# A helical minibinder against ribosomal protein uL29

The target was uL29, a small, mostly helical protein of the large ribosomal subunit.

Target sequence: MKADEVRGLSADQLKDKLADLKKEQFNLRFQKATGQLEKSSRINEVRKDIARVKTIARQKAAEAKA

Starting binder, 82 residues: PSLEEAVARAMIAFFRLMAADDPRAQADGSPQSLEIDRMIREAGEQFGPERTQRMIDRLFARVEAAGGDFESAIRMLERLLQ

This is the structural model for those sequences.
């Protein structure tokens, strides 16, 4: 997910996206732990996407209060 | 422990770890990460991966209905254990 795409999301959309990514991260950990992981590269992608969404959500929240 | 309890405990640990926002605690091999992985593995071994996955999906749906934030998710899941 590109930074520009994340910046285009509303605060509510970012909250929903973050929830989806955390669910995916938990599922990937389960798949890895049970030997069923199909896309090992997705673990790193999800971790990066979570960090990106959290940073931009923080920035948008700060901008709205300014 | 029931399937629901086993998954709920793993999810509580996961949400507490994510809410802490601590890179050391979230790193692979940390005590917190290893505990979550152990809980998940044991549930999958005891109840089967398909049933455990369905329970994971069910509890995440309830987490989203509770508001989707870490504190609300933890409170809802802790109530299931009481």
């Amino acid at each position: 997910m590109k930074a520009d795409e994340v910046r285009g999301l509303s605060a509510d959309q970012l909250k929903d996206k973050l929830a989806d990514l955390k669910k995916e991260q938990f599922n990937l950990r389960f798949q890895k732990a049970t030997g069923q992981l199909e896309k090992s590269s997705r673990i790193n992608e999800v971790r990066k996407d979570i960090a990106r969404v959290k940073t931009i959500a923080r920035q948008k929240a700060a901008e709205a209060k300014a | 422990p029931s399937l629901e309890e086993a998954v709920a405990r793993a999810m509580i640990a996961f949400f507490r770890l994510m809410a802490a926002d601590d890179p050391r605690a979230q790193a692979d091999g940390s005590p917190q990460s290893l505990e979550i992985d152990r809980m998940i593995r044991e549930a999958g071994e005891q109840f089967g991966p398909e049933r455990t996955q369905r329970m994971i999906d069910r509890l995440f749906a309830r987490v989203e209905a509770a508001g989707g934030d870490f504190e609300s998710a933890i409170r809802m899941l802790e109530r299931l254990l009481q």

The site centred on two target phenylalanines, Phe26 and Phe30, on successive turns of one helix. Around them lay a largely basic rim: Lys22, Lys23 and Arg29 on the same helix, and Arg47, Lys54 and Arg58 on the next. The starting binder covered the two rings with side chains from its first three helices, while its Asp37 and Asp21 formed salt bridges to target Arg29 and Lys54, respectively.

All structures and outcomes here were computed, and none was tested by experiment. Each design was made by mutating the current lead, the best binder up to that point, beginning with the starting sequence.

## The rim at target Arg29 and Lys22

Given Asp37His, on binder helix 2, the first design was expected to equal the starting binder in affinity. The aspartate's salt bridge to target Arg29 gave way to a hydrogen bond, and the histidine ring lay against target Arg29 and Lys32. Together with new hydrogen bonds elsewhere, that may have paid for the lost charge pair. The mutation was not kept.

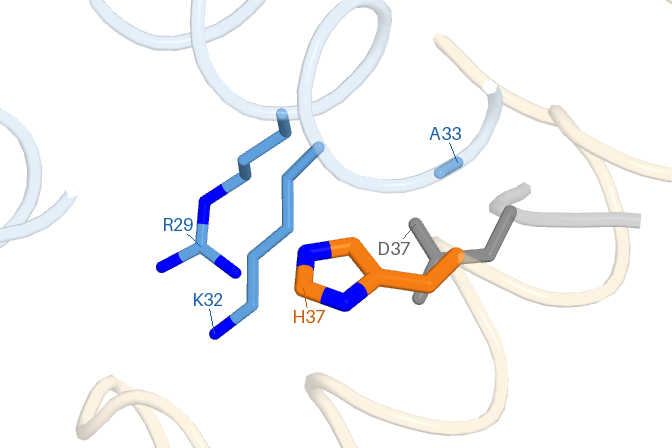
Asp37His beside target Arg29, Lys32 and Ala33, with the old side chain gray, the new one orange and target residues blue, as in all close-ups. The close-ups each come from a single predicted structure, whose polar contacts are dashed; the description keeps to bonds found in a majority of the models.

There was reason to expect that Phe14Val on helix 1, with Phe70Gln on helix 4, made binding neither stronger nor weaker. Binder Phe14 had spanned target Lys22, Gln25 and Phe26, whereas valine reached only Phe26. The glutamine replaced a ring contact with target Lys22 by a hydrogen bond, and binder Phe60 now met that lysine too. Losses and gains may have cancelled, and the starting binder remained the current lead.

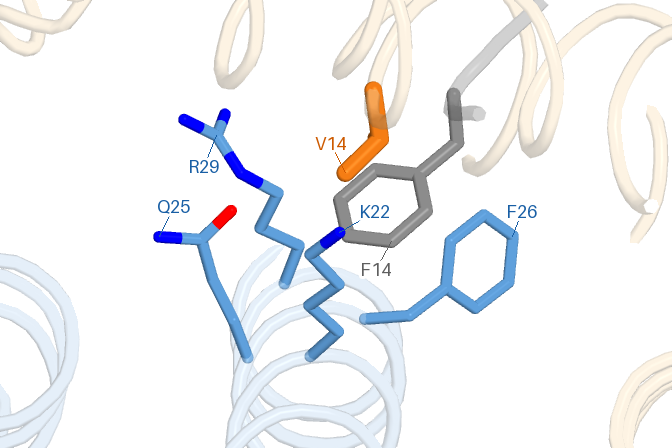
Phe14Val with target Lys22, Gln25, Phe26 and Arg29.

## Around target Phe26 and Phe30

Versus the current lead, a design carrying Ile40Tyr on helix 2 and Ile56Tyr on helix 3 was predicted to bind worse. Both isoleucines had rested against target Phe26 and Phe30. The mutant could not be placed reliably on the target, so I can only infer that two large rings with polar tips suited this hydrophobic centre poorly. Both mutations were dropped.

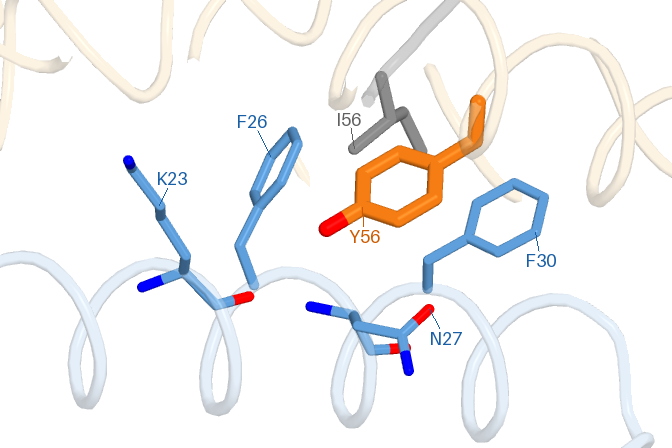
Ile56Tyr with target Lys23, Phe26, Asn27 and Phe30.

With Asp37Arg and Arg41Leu, both on helix 2, the next design was expected to fall short of the current lead. Binder Asp37 had paired with target Arg29, while binder Arg41 only grazed target Ala33. No trustworthy complex emerged. Since histidine had been tolerated at position 37, repulsion between arginines seemed likelier than simple loss of the salt bridge, though the leucine may have contributed. Neither was retained.

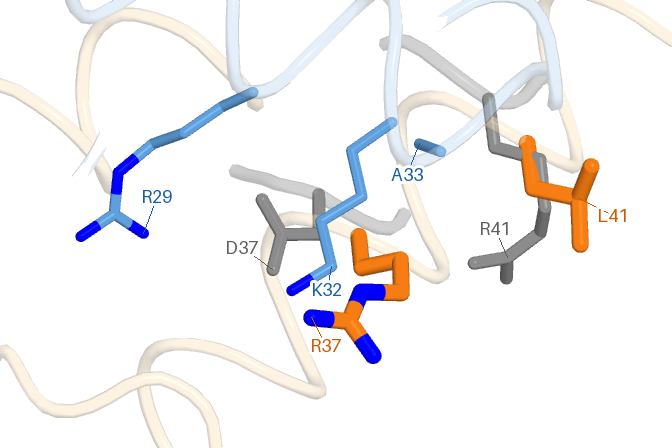
Asp37Arg and Arg41Leu near target Arg29, Lys32 and Ala33.

The modelling suggested that Phe14Leu, Gly44Val and Phe60Trp, one on each of the first three helices, left binding about the same. The leucine kept target Gln25 and Phe26 but traded Lys22 for Arg29. The valine filled space beside target Phe30 and Thr34 that glycine had hardly used, and the tryptophan kept target Lys23 while trading Phe26 for Lys22. Binder Met18 and Ala19 gained contacts, but binder Gln53 lost its hydrogen bond to target Asn27. This looked like an even exchange, and the current lead stood.

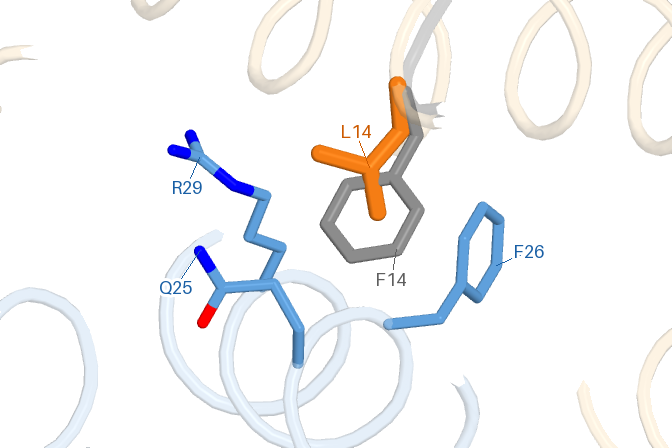
Phe14Leu with target Gln25, Phe26 and Arg29, the old binder superimposed on the new pose.

Compared with the current lead, Asp28Pro plus Ile40Leu was predicted to bind better. In the binder loop between helices 1 and 2, Asp28 had lacked a steady partner, whereas proline settled against target Arg47. Binder Leu40 preserved the contacts with target Phe26 and Phe30 and added Arg29. An arginine's long side chain offers surface to pack against as well as charge, which either mutation might have exploited. Both were carried forward.

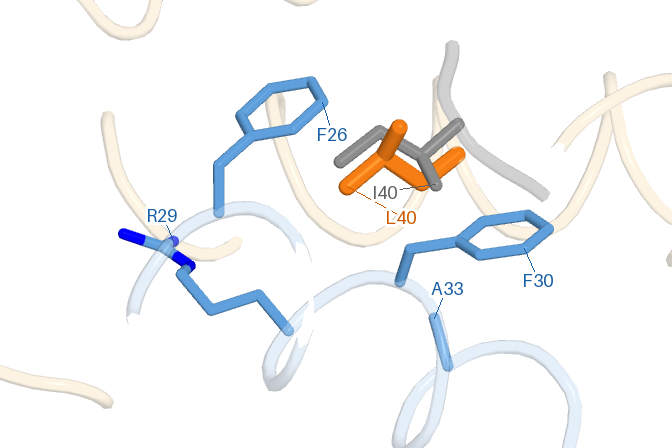
Ile40Leu among target Phe26, Arg29, Phe30 and Ala33.

Given Phe14Tyr and Phe70Tyr, the design was expected to surpass this new lead in binding. Binder Tyr14 still lay across target Lys22, Gln25 and Phe26, and now hydrogen-bonded to Gln25 and the backbone of Lys22. Binder Tyr70 likewise stayed against target Lys22 and gained a hydrogen bond to it. The hydroxyls apparently added polar contacts without sacrificing ring packing, although their shares could not be separated. Both tyrosines entered the current lead.

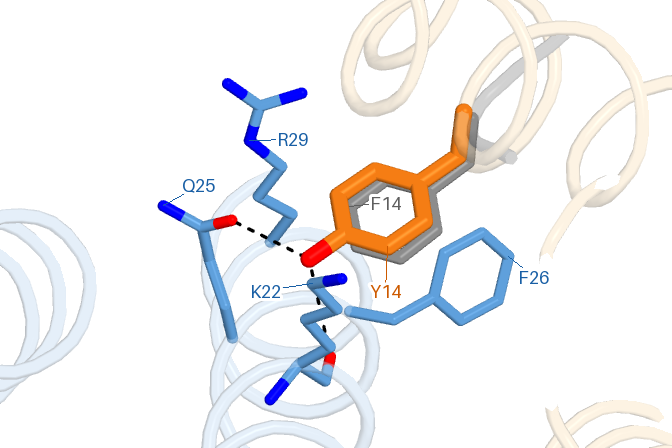
Phe14Tyr with target Lys22, Gln25, Phe26 and Arg29.

There was reason to expect that Ser33Gln on helix 2, with Ile56His and Tyr70Trp, made binding much weaker. In the current lead, Ser33 had hydrogen-bonded to target Arg29, Ile56 had covered both target phenylalanines, and Tyr70 had held target Lys22. With all three altered, the model found no dependable binding mode, and this design alone could not show which mattered most. It was set aside.

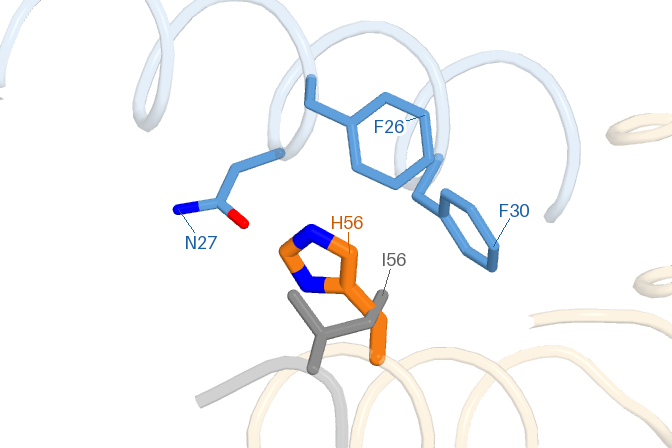
Ile56His with target Phe26, Asn27 and Phe30.

Against the current lead, Ile56Lys alone was predicted to bind far worse. Again the complex was too uncertain to read new contacts from, but here the loss belonged to one position. Replacing the isoleucine beside target Phe26 and Phe30 would probably bury an unpaired charge. With the earlier tyrosine and histidine designs, this pointed to a need for a compact, nonpolar side chain. Binder Ile56 stayed.

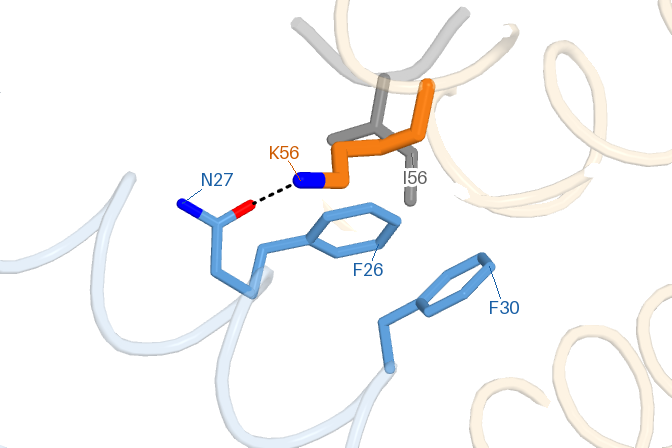
Ile56Lys with target Phe26, Asn27 and Phe30.

## Beside target Lys22 and Lys23

With Phe60Trp on its own, the design was expected to bind more tightly than the current lead. Binder Phe60 had touched target Lys23 and Phe26, and the broader indole kept both while extending to Lys22. Binder Met18 also reached that lysine, although binder Ala10 eased away from target Phe26. In the earlier triple mutant the tryptophan had missed Phe26, so its value probably depended on its surroundings. Trp60 was adopted.

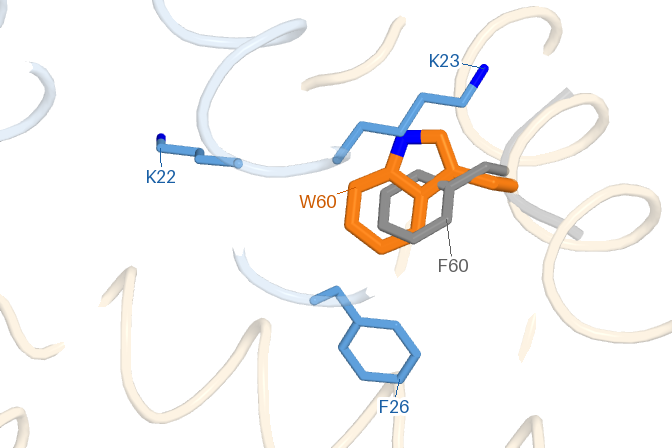
Phe60Trp against target Lys22, Lys23 and Phe26.

The predictions indicated that Ala10Glu on helix 1, together with Tyr70Arg, weakened binding. The glutamate, like the alanine, only brushed target Phe26. The arginine gave up the tyrosine's packing and hydrogen bond with target Lys22 and found no lasting partner, plausibly because the two positive charges repelled. New contacts from binder Met18 to target Ile50 and Lys54 evidently did not compensate, and the current lead was unchanged.

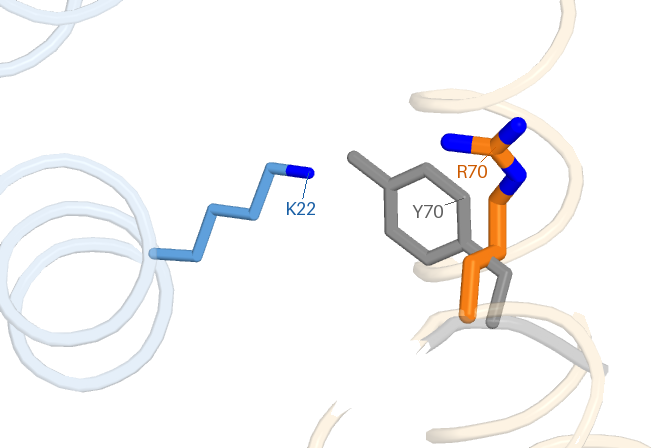
Tyr70Arg and target Lys22.

## The flanks of the aromatic patch and the binder loop

Versus the current lead, Leu40Phe with Gly44Leu was predicted to bind far worse. The phenylalanine retained target Phe26, Arg29 and Phe30 and added Ala33, while the new leucine met target Phe30, Ala33 and Thr34, where glycine had made little contact. Elsewhere, binder Met18 lost target Lys22, and binder Arg41 lost target Ala33. The contacts did not readily explain so large a drop, though two bulkier residues may have crowded helix 2. Neither was kept.

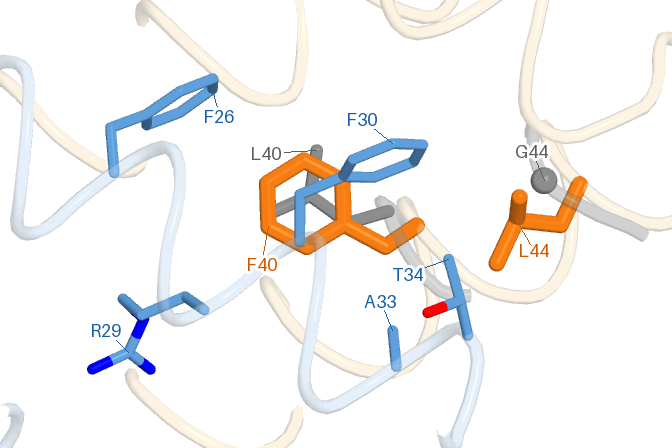
Leu40Phe and Gly44Leu with target Phe26, Arg29, Phe30, Ala33 and Thr34.

Given the loop mutations Gln26Glu and Gly29Asp, plus the reversion Trp60Phe, the design was expected to fall short of the current lead in binding. Binder Glu26 turned a glancing contact with target Lys54 into a salt bridge, and binder Glu64 paired with target Lys23. Binder position 29 had no stable partner before or after. The smaller ring at position 60 lost target Lys22, a likely cost given the result for Phe60Trp alone. The design was not pursued.

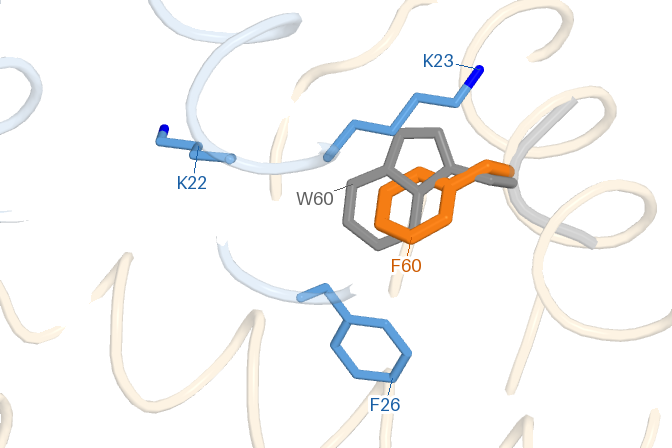
Trp60Phe with target Lys22, Lys23 and Phe26.

There were grounds to expect that Ile36Lys and Gly44Ala, both on helix 2, made binding much weaker. The isoleucine had scarcely reached target Arg29, and lysine brought a like charge close to it. The alanine touched target Phe30, but binder Leu40 and Arg41 lost target Arg29 and Ala33, respectively. Because a design with valine at position 44 had held level, I suspected repulsion more than added bulk. Both mutations were discarded.

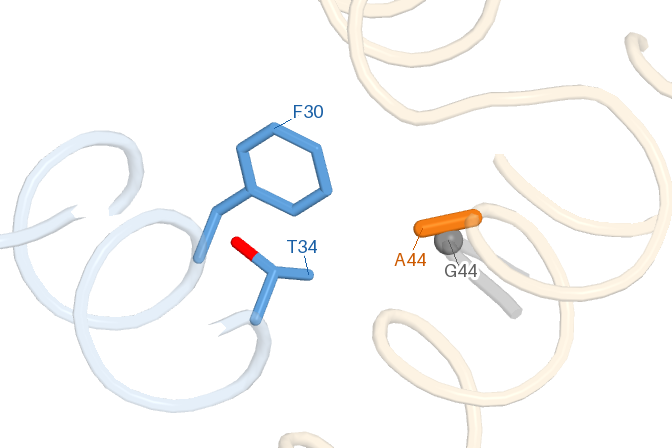
Gly44Ala beside target Phe30 and Thr34.

Relative to the current lead, the combination of Gln26Glu, Pro49Val and Tyr70Asp was predicted to bind better. Binder Glu26 again bridged to target Lys54, as did binder Glu64 to target Lys23. On helix 3, valine sat against target Phe30, Thr34 and Gln36, where proline had made only slight contact. The aspartate exchanged the tyrosine's packing and hydrogen bond for a salt bridge to target Lys22, and the backbone of binder Met18 hydrogen-bonded to target Lys54. Charge matching and fuller packing may both have helped, and all three mutations were carried forward.

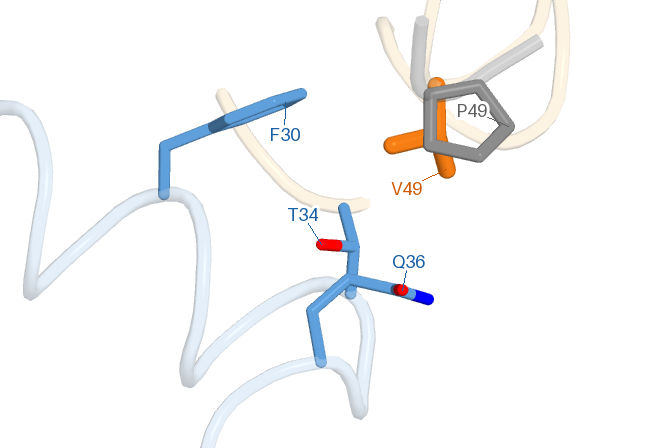
Pro49Val with target Phe30, Thr34 and Gln36.

With Tyr14Asp on helix 1 and Thr52Trp on helix 3, the design was expected to fall far below the current lead in affinity. The aspartate kept target Phe26 and paired with Arg29, but lost the tyrosine's packing and hydrogen bonds at Lys22 and Gln25. The tryptophan, like the threonine, contacted only target Phe30. Despite gains near target Phe26 and Arg29, the binder loop let go: Asp21 and Glu26 lost target Lys54, and Pro28 lost target Arg47. Either mutation might have shifted the binder, and neither was retained.

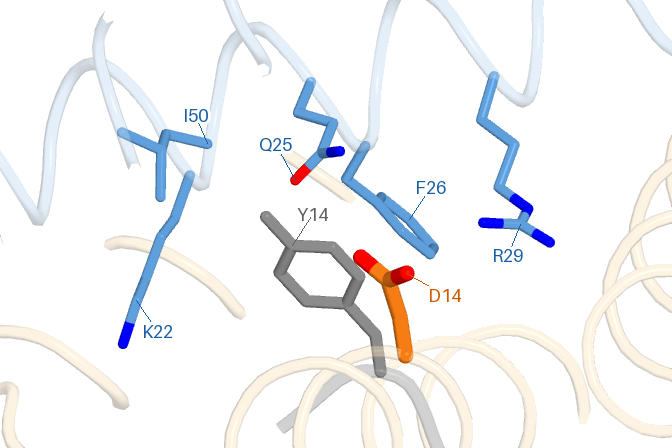
Tyr14Asp with target Lys22, Gln25, Phe26, Arg29 and Ile50.

There was reason to expect that Met18His on helix 1, Glu26Trp in the loop and Arg41Met on helix 2 made binding weaker. The histidine, like the methionine it replaced, engaged target Lys22 and Lys54, and it added Ile50 and a hydrogen bond to Gln25. Binder position 41 still met target Ala33. The tryptophan lay against target Arg47 and Ala51 but sacrificed the salt bridge to Lys54, a possible cause that this design did not isolate. The current lead stayed as it was.

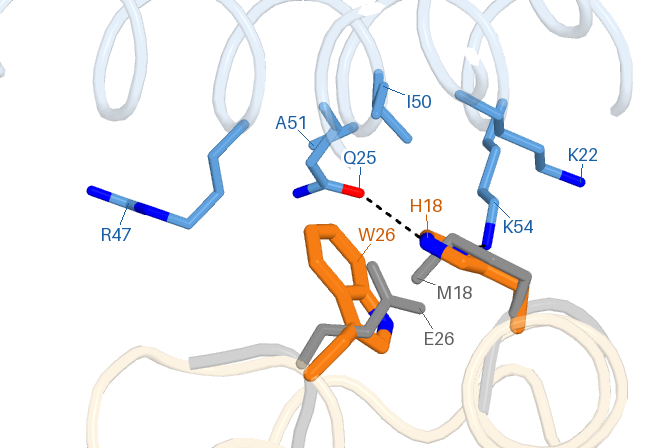
Met18His and Glu26Trp with target Lys22, Gln25, Arg47, Ile50, Ala51 and Lys54.

## The whole interface

The best design overall differed from the start by Phe14Tyr, Gln26Glu, Asp28Pro, Ile40Leu, Pro49Val, Phe60Trp and Phe70Asp. It was predicted to bind far better than the starting binder, and its interface was modelled with confidence.

Final sequence: PSLEEAVARAMIAYFRLMAADDPRAEAPGSPQSLEIDRMLREAGEQFGVERTQRMIDRLWARVEAAGGDDESAIRMLERLLQ

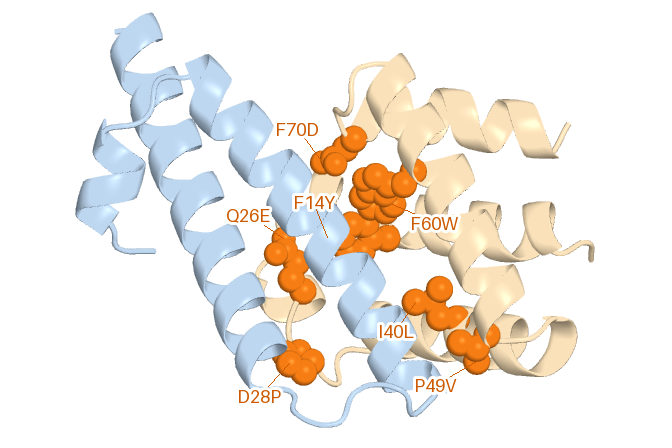
The final complex, with the target pale blue, the binder pale orange and side chains that differ from the start as orange spheres.

The predictions favored a snug hydrophobic cover for target Phe26 and Phe30, built from binder Met11, Leu40, Val49 and Ile56. At its edge they favored aromatic residues that also reached the rim, namely binder Trp60 and the hydrogen-bonding Tyr14. Only the tryptophan's gain was isolated by a single mutation, and the other gains came in combinations.

Around that centre, the favored design met the basic rim with acids: binder Asp21 with target Lys54 and Arg58, Glu26 with target Lys54, Asp37 with target Arg29, Glu64 with target Lys23, and Asp70 with target Lys22. Binder Pro28 added packing at target Arg47, while binder Ser33 and Gln53 hydrogen-bonded to target Arg29 and Asn27, respectively.

The clearest thing to avoid was lysine at binder position 56. With less certainty, because the mutations came in groups, the predictions also disfavored polar rings there, aromatic bulk at binder position 40, positive charge at 36, 37 or 70, and aspartate at 14 combined with tryptophan at 52. Extra local contacts were no guarantee of better predicted binding when the rest of the interface loosened.